# Nanobody variants against a helical face of a Nocardioides TraR/DksA regulator

A tyrosine stood out on the helical face of the target, a TraR/DksA family transcriptional regulator from Nocardioides, with leucines, a histidine and charged side chains around it. All the structures and binding effects described here came from computation, and none was measured.

Target sequence: MTLKPTGAQREYLDELRSELLRAAYQRTQQLTSLSPAGLDEDPVQAAHRASVRRILDQVHEALDRMDAGTYGECVACGRLLALLDLRRRPWVDCCDTCARSSV

Starting nanobody: EVQLVESGGGLVKPGGSLRLSCAASGFTFSDYWKAWFRQAPGKEREFVSAITTSGGAGYVDSVKGRFTISRDNAKNSLYLQMNSLRAEDTAVYYCAAILKTWSSSEVILYWGQGTLVTVSS

In silico complex, binder last:
Amino acid sequence: MTLKPTGAQREYLDELRSELLRAAYQRTQQLTSLSPAGLDEDPVQAAHRASVRRILDQVHEALDRMDAGTYGECVACGRLLALLDLRRRPWVDCCDTCARSSV
Amino acid sequence: EVQLVESGGGLVKPGGSLRLSCAASGFTFSDYWKAWFRQAPGKEREFVSAITTSGGAGYVDSVKGRFTISRDNAKNSLYLQMNSLRAEDTAVYYCAAILKTWSSSEVILYWGQGTLVTVSS
Repeated sequence: MTLKPTGAQREYLDELRSELLRAAYQRTQQLTSLSPAGLDEDPVQAAHRASVRRILDQVHEALDRMDAGTYGECVACGRLLALLDLRRRPWVDCCDTCARSSV
Repeated sequence: EVQLVESGGGLVKPGGSLRLSCAASGFTFSDYWKAWFRQAPGKEREFVSAITTSGGAGYVDSVKGRFTISRDNAKNSLYLQMNSLRAEDTAVYYCAAILKTWSSSEVILYWGQGTLVTVSS
């Protein structure tokens, strides 16, 4: 099942795509400026690197969903995500219920 | 060795147009996300536009409707068509590329040398 955007939804998708692409390059710059994992044994810095990488992966996956026409659907249950939630965190892939249920 | 070389910059009057090109070598161009950035004197480098491997494009708000990113994978080239240029578009424009696959591998960001665009009366 794919969401076919209307004119207003298409404009929002274009804005979110631009935000996702900006975020992808921002997170990539952050990763390239951090010490390589093998040189950095500080747990706080390692957790920060992992957090940046996780968001970058989510951004990449969100852009793939836009290309596939499935962006805006919870990947676990298929329900449409709220547009305000996507505006705030455009990389999110699950509704709150499915995110809390994951192990 | 990966190389990105920009060209097509120059002096243009407000309202004019320029087309920037970025020639890539040393990698399979179709496997990378590609972007344009710009840096005005005394400012930080800022995102302008990017295109995904599938052709999805994004733009910073200040250039939407005026700039168009495109690519020609057969020529290993990225383009930025800039129309309705304004004085605030004056900057060095940089081509950038990042690898699509980001599973457990290191993420790599490549930059070109830049091409100067000056929009002035």

Residues were numbered sequentially along each chain, without an antibody numbering scheme. In the starting model, the tyrosine, target Y25, lay against binder A35 in CDR1, F37 in the framework, and I98 and L109 in CDR3. Each round made substitutions in the incumbent, the best nanobody up to that point.

## The loops around target L21 and Y25

Round 1 combined G to F at position 58 in CDR2 with K to Q at position 100 in CDR3, and was predicted to impair binding severely. Binder G58 had grazed target R17, S18 and L21, while binder K100 had shared a backbone hydrogen bond with target H60. The variant could not be placed reliably. A ring may not have fitted where glycine sat, but the two substitutions were not separated.

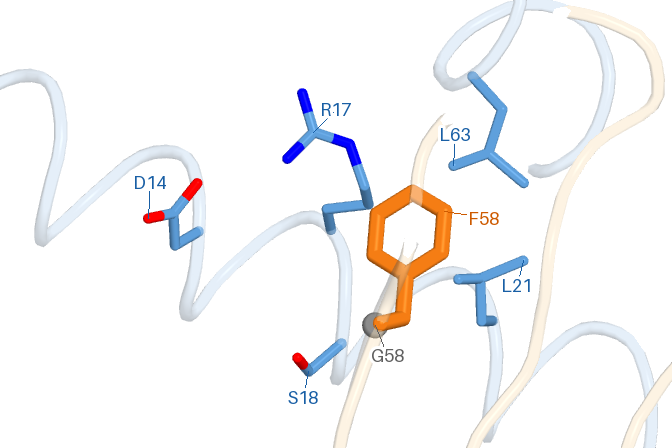
G to F at position 58, overlaid on the earlier pose, with the old residue in gray, the new in orange, and target R17, S18 and L21 among those in blue. Each close-up shows one of several predicted models, with close polar atoms joined by dashes; the text follows the consensus of the predictions, so the two can differ.

In round 2, W to V at position 33 in CDR1 and I to F at position 98 were predicted to impair binding greatly. Binder W33 had covered target L21, A24, H60 and L63, and binder I98 had rested on target Y25 and T28. No dependable complex emerged. Shrinking one side chain while enlarging the other may have spoiled the fit.

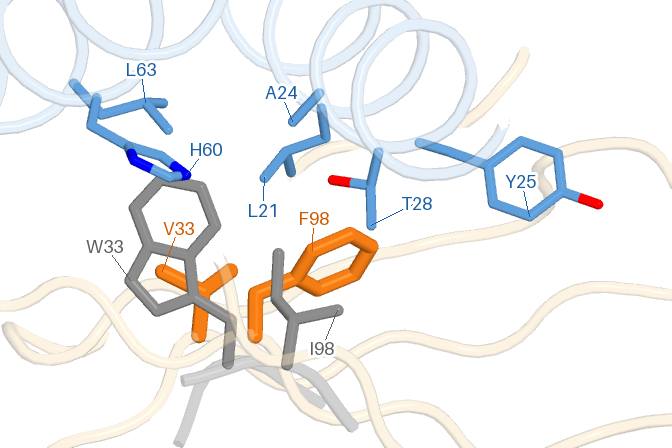
W to V at position 33 and I to F at position 98, with target L21, Y25, T28 and H60.

Round 3 brought Y to W at position 59 in CDR2 and I to Q at position 98, a pair predicted to improve binding. Binder W59 kept the backbone hydrogen bond to target S18. Binder Q98 still lay against target Y25 and T28, and added hydrogen bonds to T28 and H60, which suggested that an amide suited this partly polar patch. Elsewhere, binder T52 reached target L21 and binder W111 reached target Q29, while CDR3 gave up contacts with target R53 and L56. Both substitutions were carried forward.

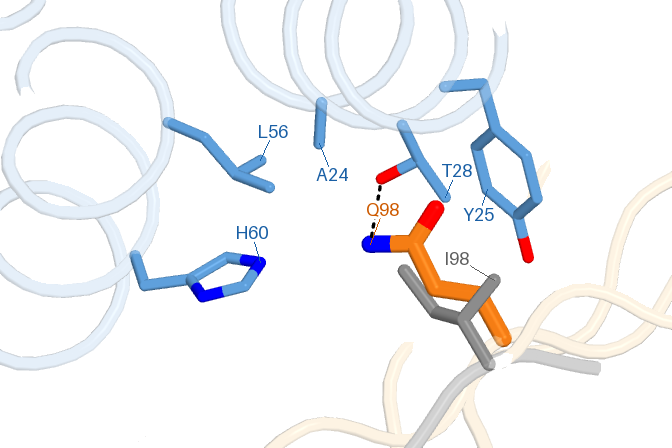
I to Q at position 98, with target Y25, T28 and H60.

A to L at position 35 and A to W at position 50, in round 4, were predicted to impair binding sharply. Binder A35 had sat against target Y25, and binder A50, in CDR2, against target L21. The variant had no trustworthy placement. The alanines plausibly left room for those target side chains, and either replacement could have crowded them.

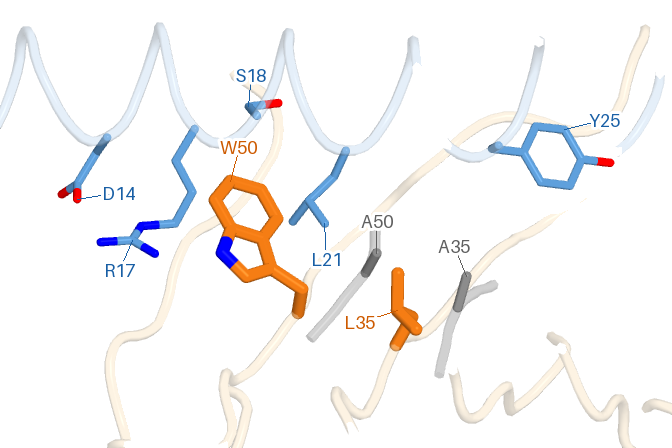
A to L at position 35 and A to W at position 50, with target S18, L21 and Y25.

Round 5 paired Q to W at position 98 with W to S at position 102, and was predicted to impair binding. Binder W98 only brushed target A24 and T28 and lacked the glutamine's hydrogen bonds, while binder W33, K34 and A35 lost contacts with target Y25. Position 102, in CDR3, had no consistent contact in either the incumbent or the variant, so the visible losses centered on position 98 and CDR1.

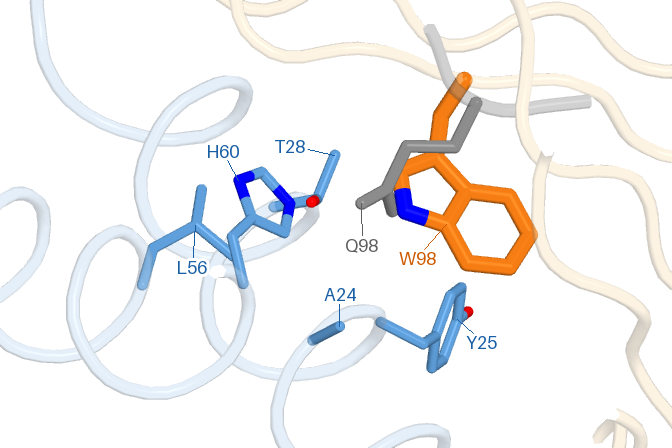
Q to W at position 98, with target A24, Y25, T28 and H60.

For round 6, A to E at position 35 and G to Y at position 58 were predicted to impair binding heavily. No reliable pose was found. A charge beside target Y25 could have been costly to bury, and a ring near target S18 and L21 could have clashed.

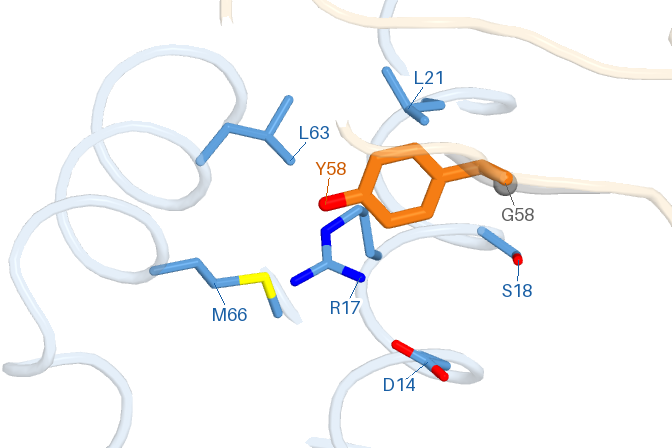
G to Y at position 58, overlaid on the earlier pose, with target R17, S18 and L21.

## CDR1 and CDR3 along target Y25, T28 and H60

Round 7 introduced W to Y at position 33 and W to T at position 102, which together were predicted to improve binding. Binder Y33 no longer leaned on target L21 and A24, but retained H60, L63 and the backbone hydrogen bond to Y25. Binder T102 formed a backbone hydrogen bond with target R53, which binder T101 now also touched. Binder Q98 settled against target A24 and bonded to its backbone. Smaller side chains may have let the loops seat more closely, though neither could be credited alone. Both entered the incumbent.

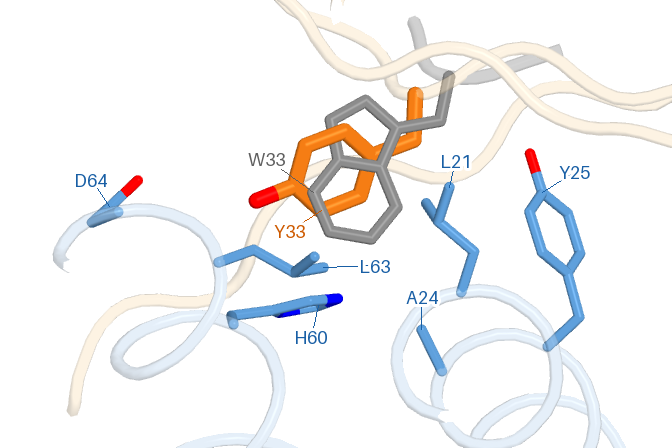
W to Y at position 33, with target L21, Y25, H60 and L63.

Q to I at position 98, alone in round 8, was predicted to impair binding. Isoleucine preserved the packing against target A24, Y25 and T28, but could not hydrogen bond to A24, T28 or H60. Binder T101 also lost contacts with target R53, D57 and H60, although binder Y33 gained a bond to that histidine. This reversal isolated the glutamine's benefit and pointed to its polar tip as the reason.

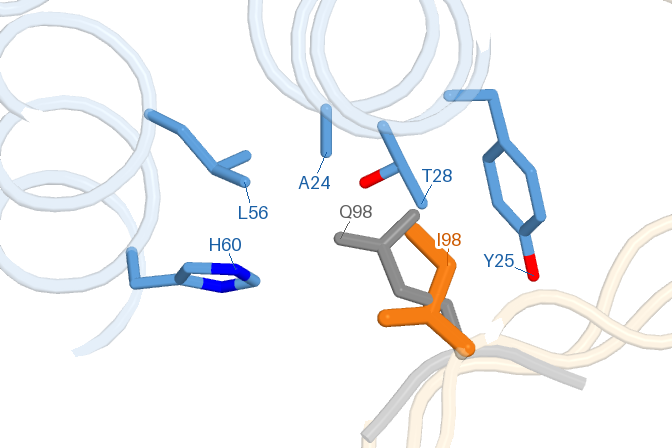
Q to I at position 98, with target A24, Y25, T28 and H60.

Round 9 tried Q to W at position 98 by itself, and it was predicted to impair binding. The indole lay against target A24, Y25 and T28 without reproducing the amide's hydrogen bonds. Binder Y33 and A35 lost contacts with target Y25, and binder F47 with target L21. New packing by binder V107 and W111 apparently did not compensate.

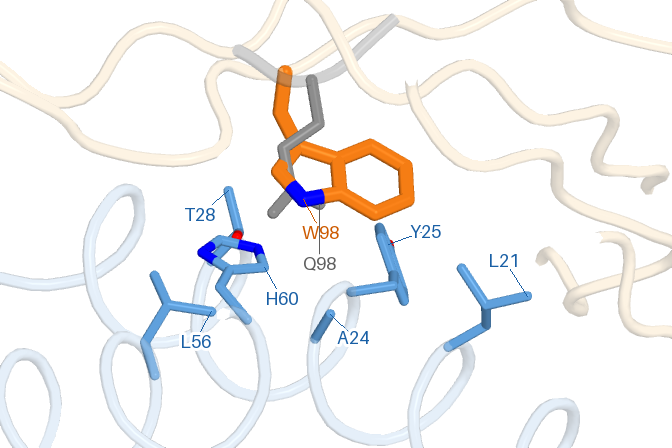
Q to W at position 98, with target L21, A24, Y25, T28 and H60.

In round 10, S to W at position 103 and V to T at position 107, both in CDR3, were predicted to impair binding greatly. Binder S103 had skimmed target R53 and D57, whereas the tryptophan skimmed target D64. Binder V107 had rested on target T28 and L31, but the threonine met target H60 instead, and binder Q98 lost its packing against target A24 and T28. The changed partners suggested a displaced loop, which either substitution might have caused.

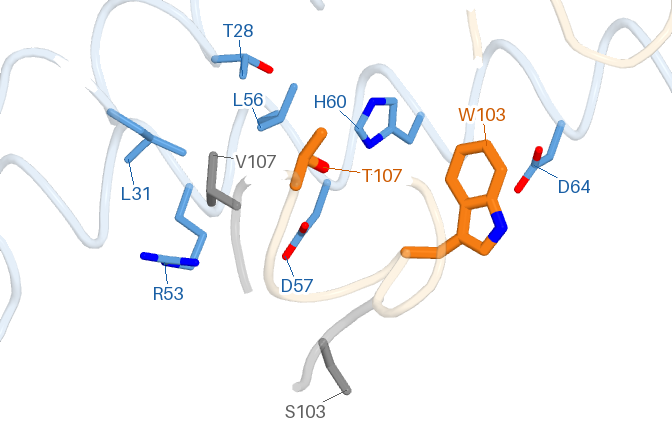
S to W at position 103 and V to T at position 107, with target T28, L31, R53, H60 and D64.

L to M at position 109, in round 11, was predicted to impair binding severely. Methionine stayed against target Y25 and T28 but lost Q29, and binder T101 lost contacts with target R53, D57 and H60. Both side chains were hydrophobic, so leucine's branched shape probably mattered, perhaps by steadying the rest of CDR3.

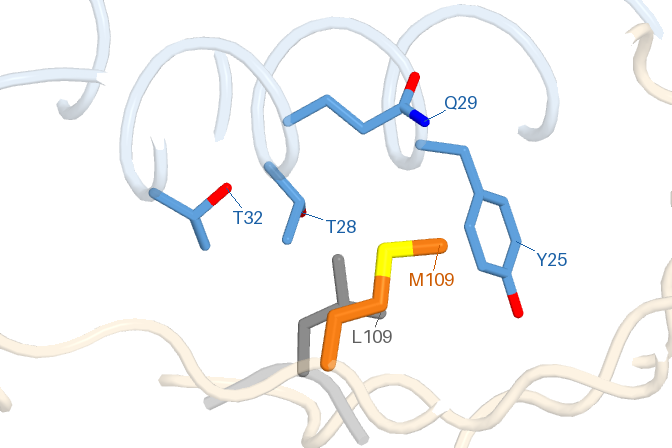
L to M at position 109, with target Y25, T28, Q29 and T32.

Round 12 changed K to M at position 34 in CDR1 and was predicted to improve binding. Both residues made only glancing contact with target Y25. Nearby, binder Q98 gained packing against target H60 as binder K100 lost it. These small shifts did not explain the gain. The variant became the incumbent.

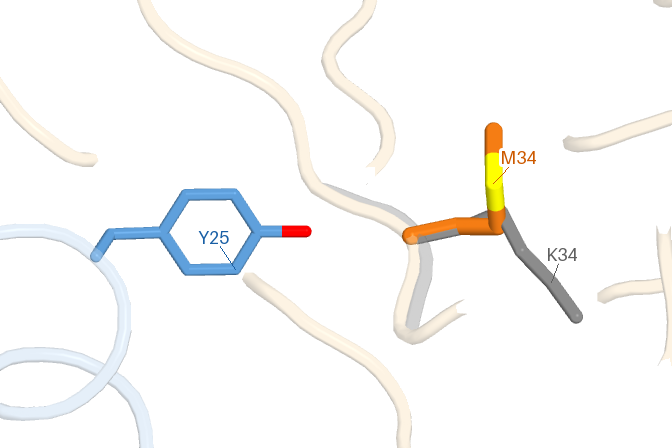
K to M at position 34, with target Y25.

With T to S at position 101, round 13 was predicted to leave binding about unchanged. Serine kept the hydrogen bonds to target D57 and H60 but no longer reached target L56, and binder Q98 lost its packing against that histidine. Threonine's methyl group therefore seemed dispensable when the hydroxyl remained. The incumbent kept T101.

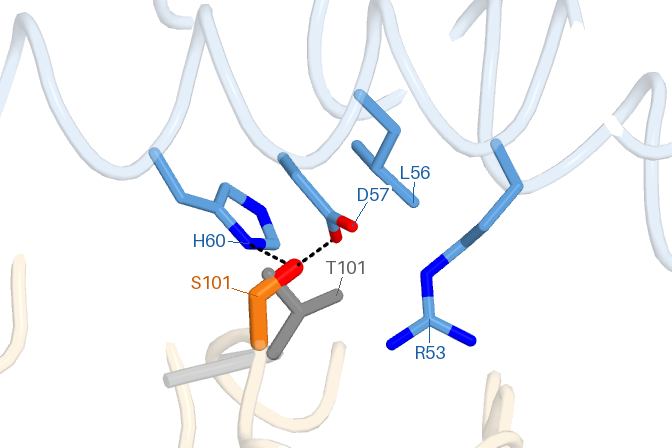
T to S at position 101, with target L56, D57 and H60.

Round 14 joined G to D at position 56 in CDR2 with Q to K at position 98, and the combination was predicted to impair binding. Where glycine had grazed target R17 and L21, aspartate lay against R17 but came near the like charge of target D67. Binder K98 retained the glutamine's packing and a hydrogen bond to target H60, while losing the bonds to A24 and T28. Binder T101 also lost contacts with target L56 and D57. Repulsion, missing hydrogen bonds or both could have been responsible.

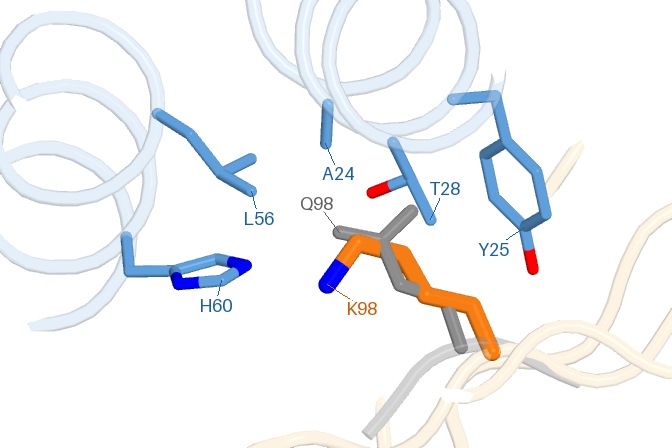
Q to K at position 98, with target A24, Y25, T28 and H60.

V to W at position 107 was predicted to impair binding in round 15. Valine had touched target T28, L31 and R53, whereas tryptophan lay on target L56 and H60 and bonded to D57. Binder T101 lost its own contacts with target L56 and D57, and the salt bridge from binder K100 switched from target D64 to D57. The large ring seemed to take over a neighbor's partners while vacating the valine's patch.

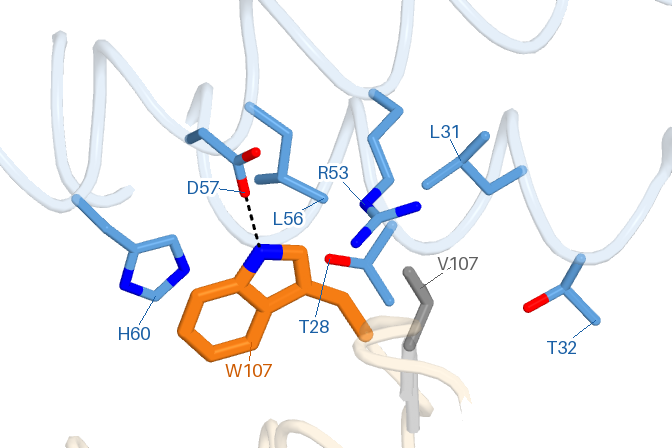
V to W at position 107, with target T28, L31, L56, D57 and H60.

## CDR2 beside target R17, S18 and L21

Round 16 changed only G to K at position 58, which was predicted to impair binding drastically. Glycine had just brushed target S18 and L21, yet the lysine variant could not be placed with confidence. Sparse contacts evidently did not mean spare room: the loop may have needed glycine's small size or its backbone flexibility.

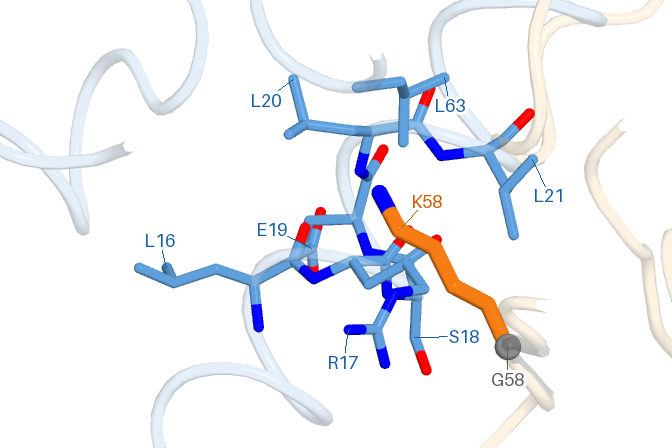
G to K at position 58, overlaid on the earlier pose, with target R17, S18 and L21.

In round 17, Y to G at position 33 and G to D at position 58 were predicted to impair binding greatly. No credible pose remained. The first substitution removed the ring that had covered target H60 and L63, and the second put an acidic side chain beside target S18 and L21. Their shares of the loss could not be distinguished.

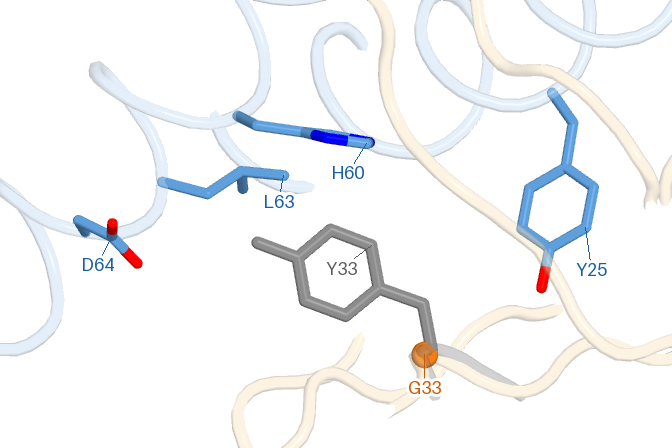
Y to G at position 33, overlaid on the earlier pose, with target Y25, H60, L63 and D64.

A to W at position 57 in CDR2 and L to Q at position 99 in CDR3 made up round 18, and were predicted to impair binding. Before and after, position 57 only skirted target R17 and L21, and position 99 target H60. Binder Q98 lost packing against that histidine, and binder V107 against target R53. The substituted residues' own contacts offered no explanation, so the effect may have come through loop shape.

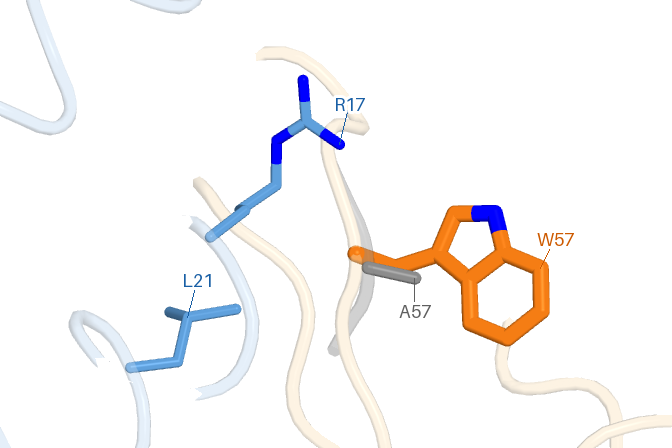
A to W at position 57, with target R17 and L21.

Round 19 tested G to Q at position 58, and this was predicted to impair binding severely. The light contact with target S18 and L21 gave way to a complex that could not be modelled reliably. Because neutral glutamine fared like lysine, crowding or backbone strain was a likelier cause than charge.

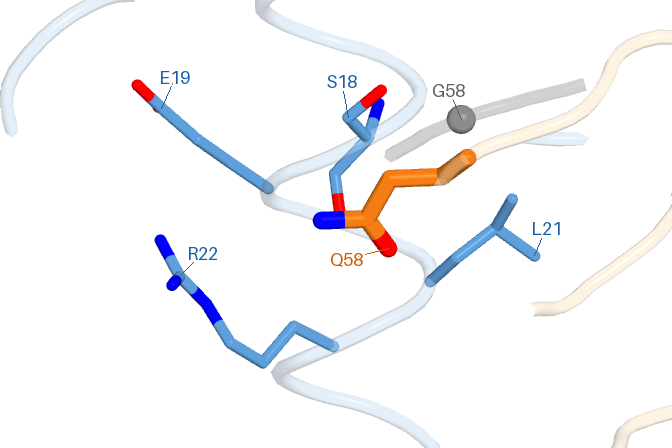
G to Q at position 58, with target S18, E19, L21 and R22.

## The whole interface

The best design overall was the incumbent from round 12: EVQLVESGGGLVKPGGSLRLSCAASGFTFSDYYMAWFRQAPGKEREFVSAITTSGGAGWVDSVKGRFTISRDNAKNSLYLQMNSLRAEDTAVYYCAAQLKTTSSSEVILYWGQGTLVTVSS

It carried W to Y at position 33, K to M at position 34, Y to W at position 59, I to Q at position 98 and W to T at position 102. Together these were predicted to improve binding greatly over the start, with moderate confidence in the modelled interface.

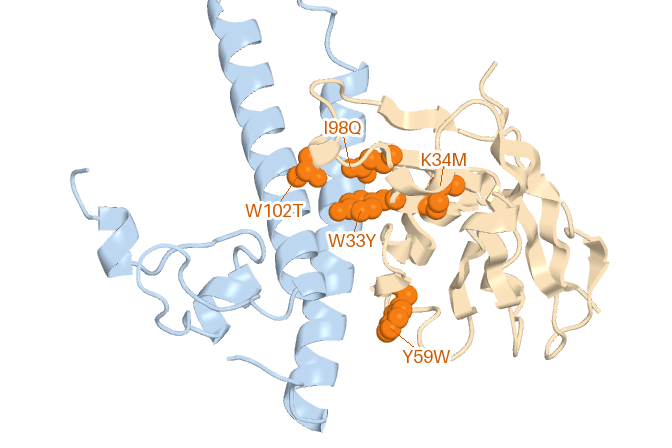
The final complex, with the target in pale blue, the binder in pale orange and the side chains that differ from the start as orange spheres.

The predictions favored a binder that surrounded target Y25 and L21 with closely fitted nonpolar residues: alanines at positions 35 and 50, framework phenylalanines at 37 and 47, and leucine at 109. They favored glutamine at position 98, which packed against the helix while hydrogen bonding to target A24, T28 and H60. The best model also had an aromatic ring at position 33 over target H60 and L63, and a compact valine at 107 against target T28 and L31. At position 101, either threonine or serine served to bond with target D57 and H60. Binder K100 paired with target D64, and binder S54 with target D67, though neither was tested alone. Methionine was preferred to lysine at position 34 for unclear reasons, while binder Y33, W59 and T102 arrived only in paired substitutions.

The predictions consistently favored keeping glycine at position 58. They went against isoleucine or tryptophan at 98, tryptophan at 107 and methionine at 109. On the weaker evidence of paired substitutions, they also discouraged bulk or charge at 35, bulk at 50, a small residue at 33, and an acid at 56 close to target D67.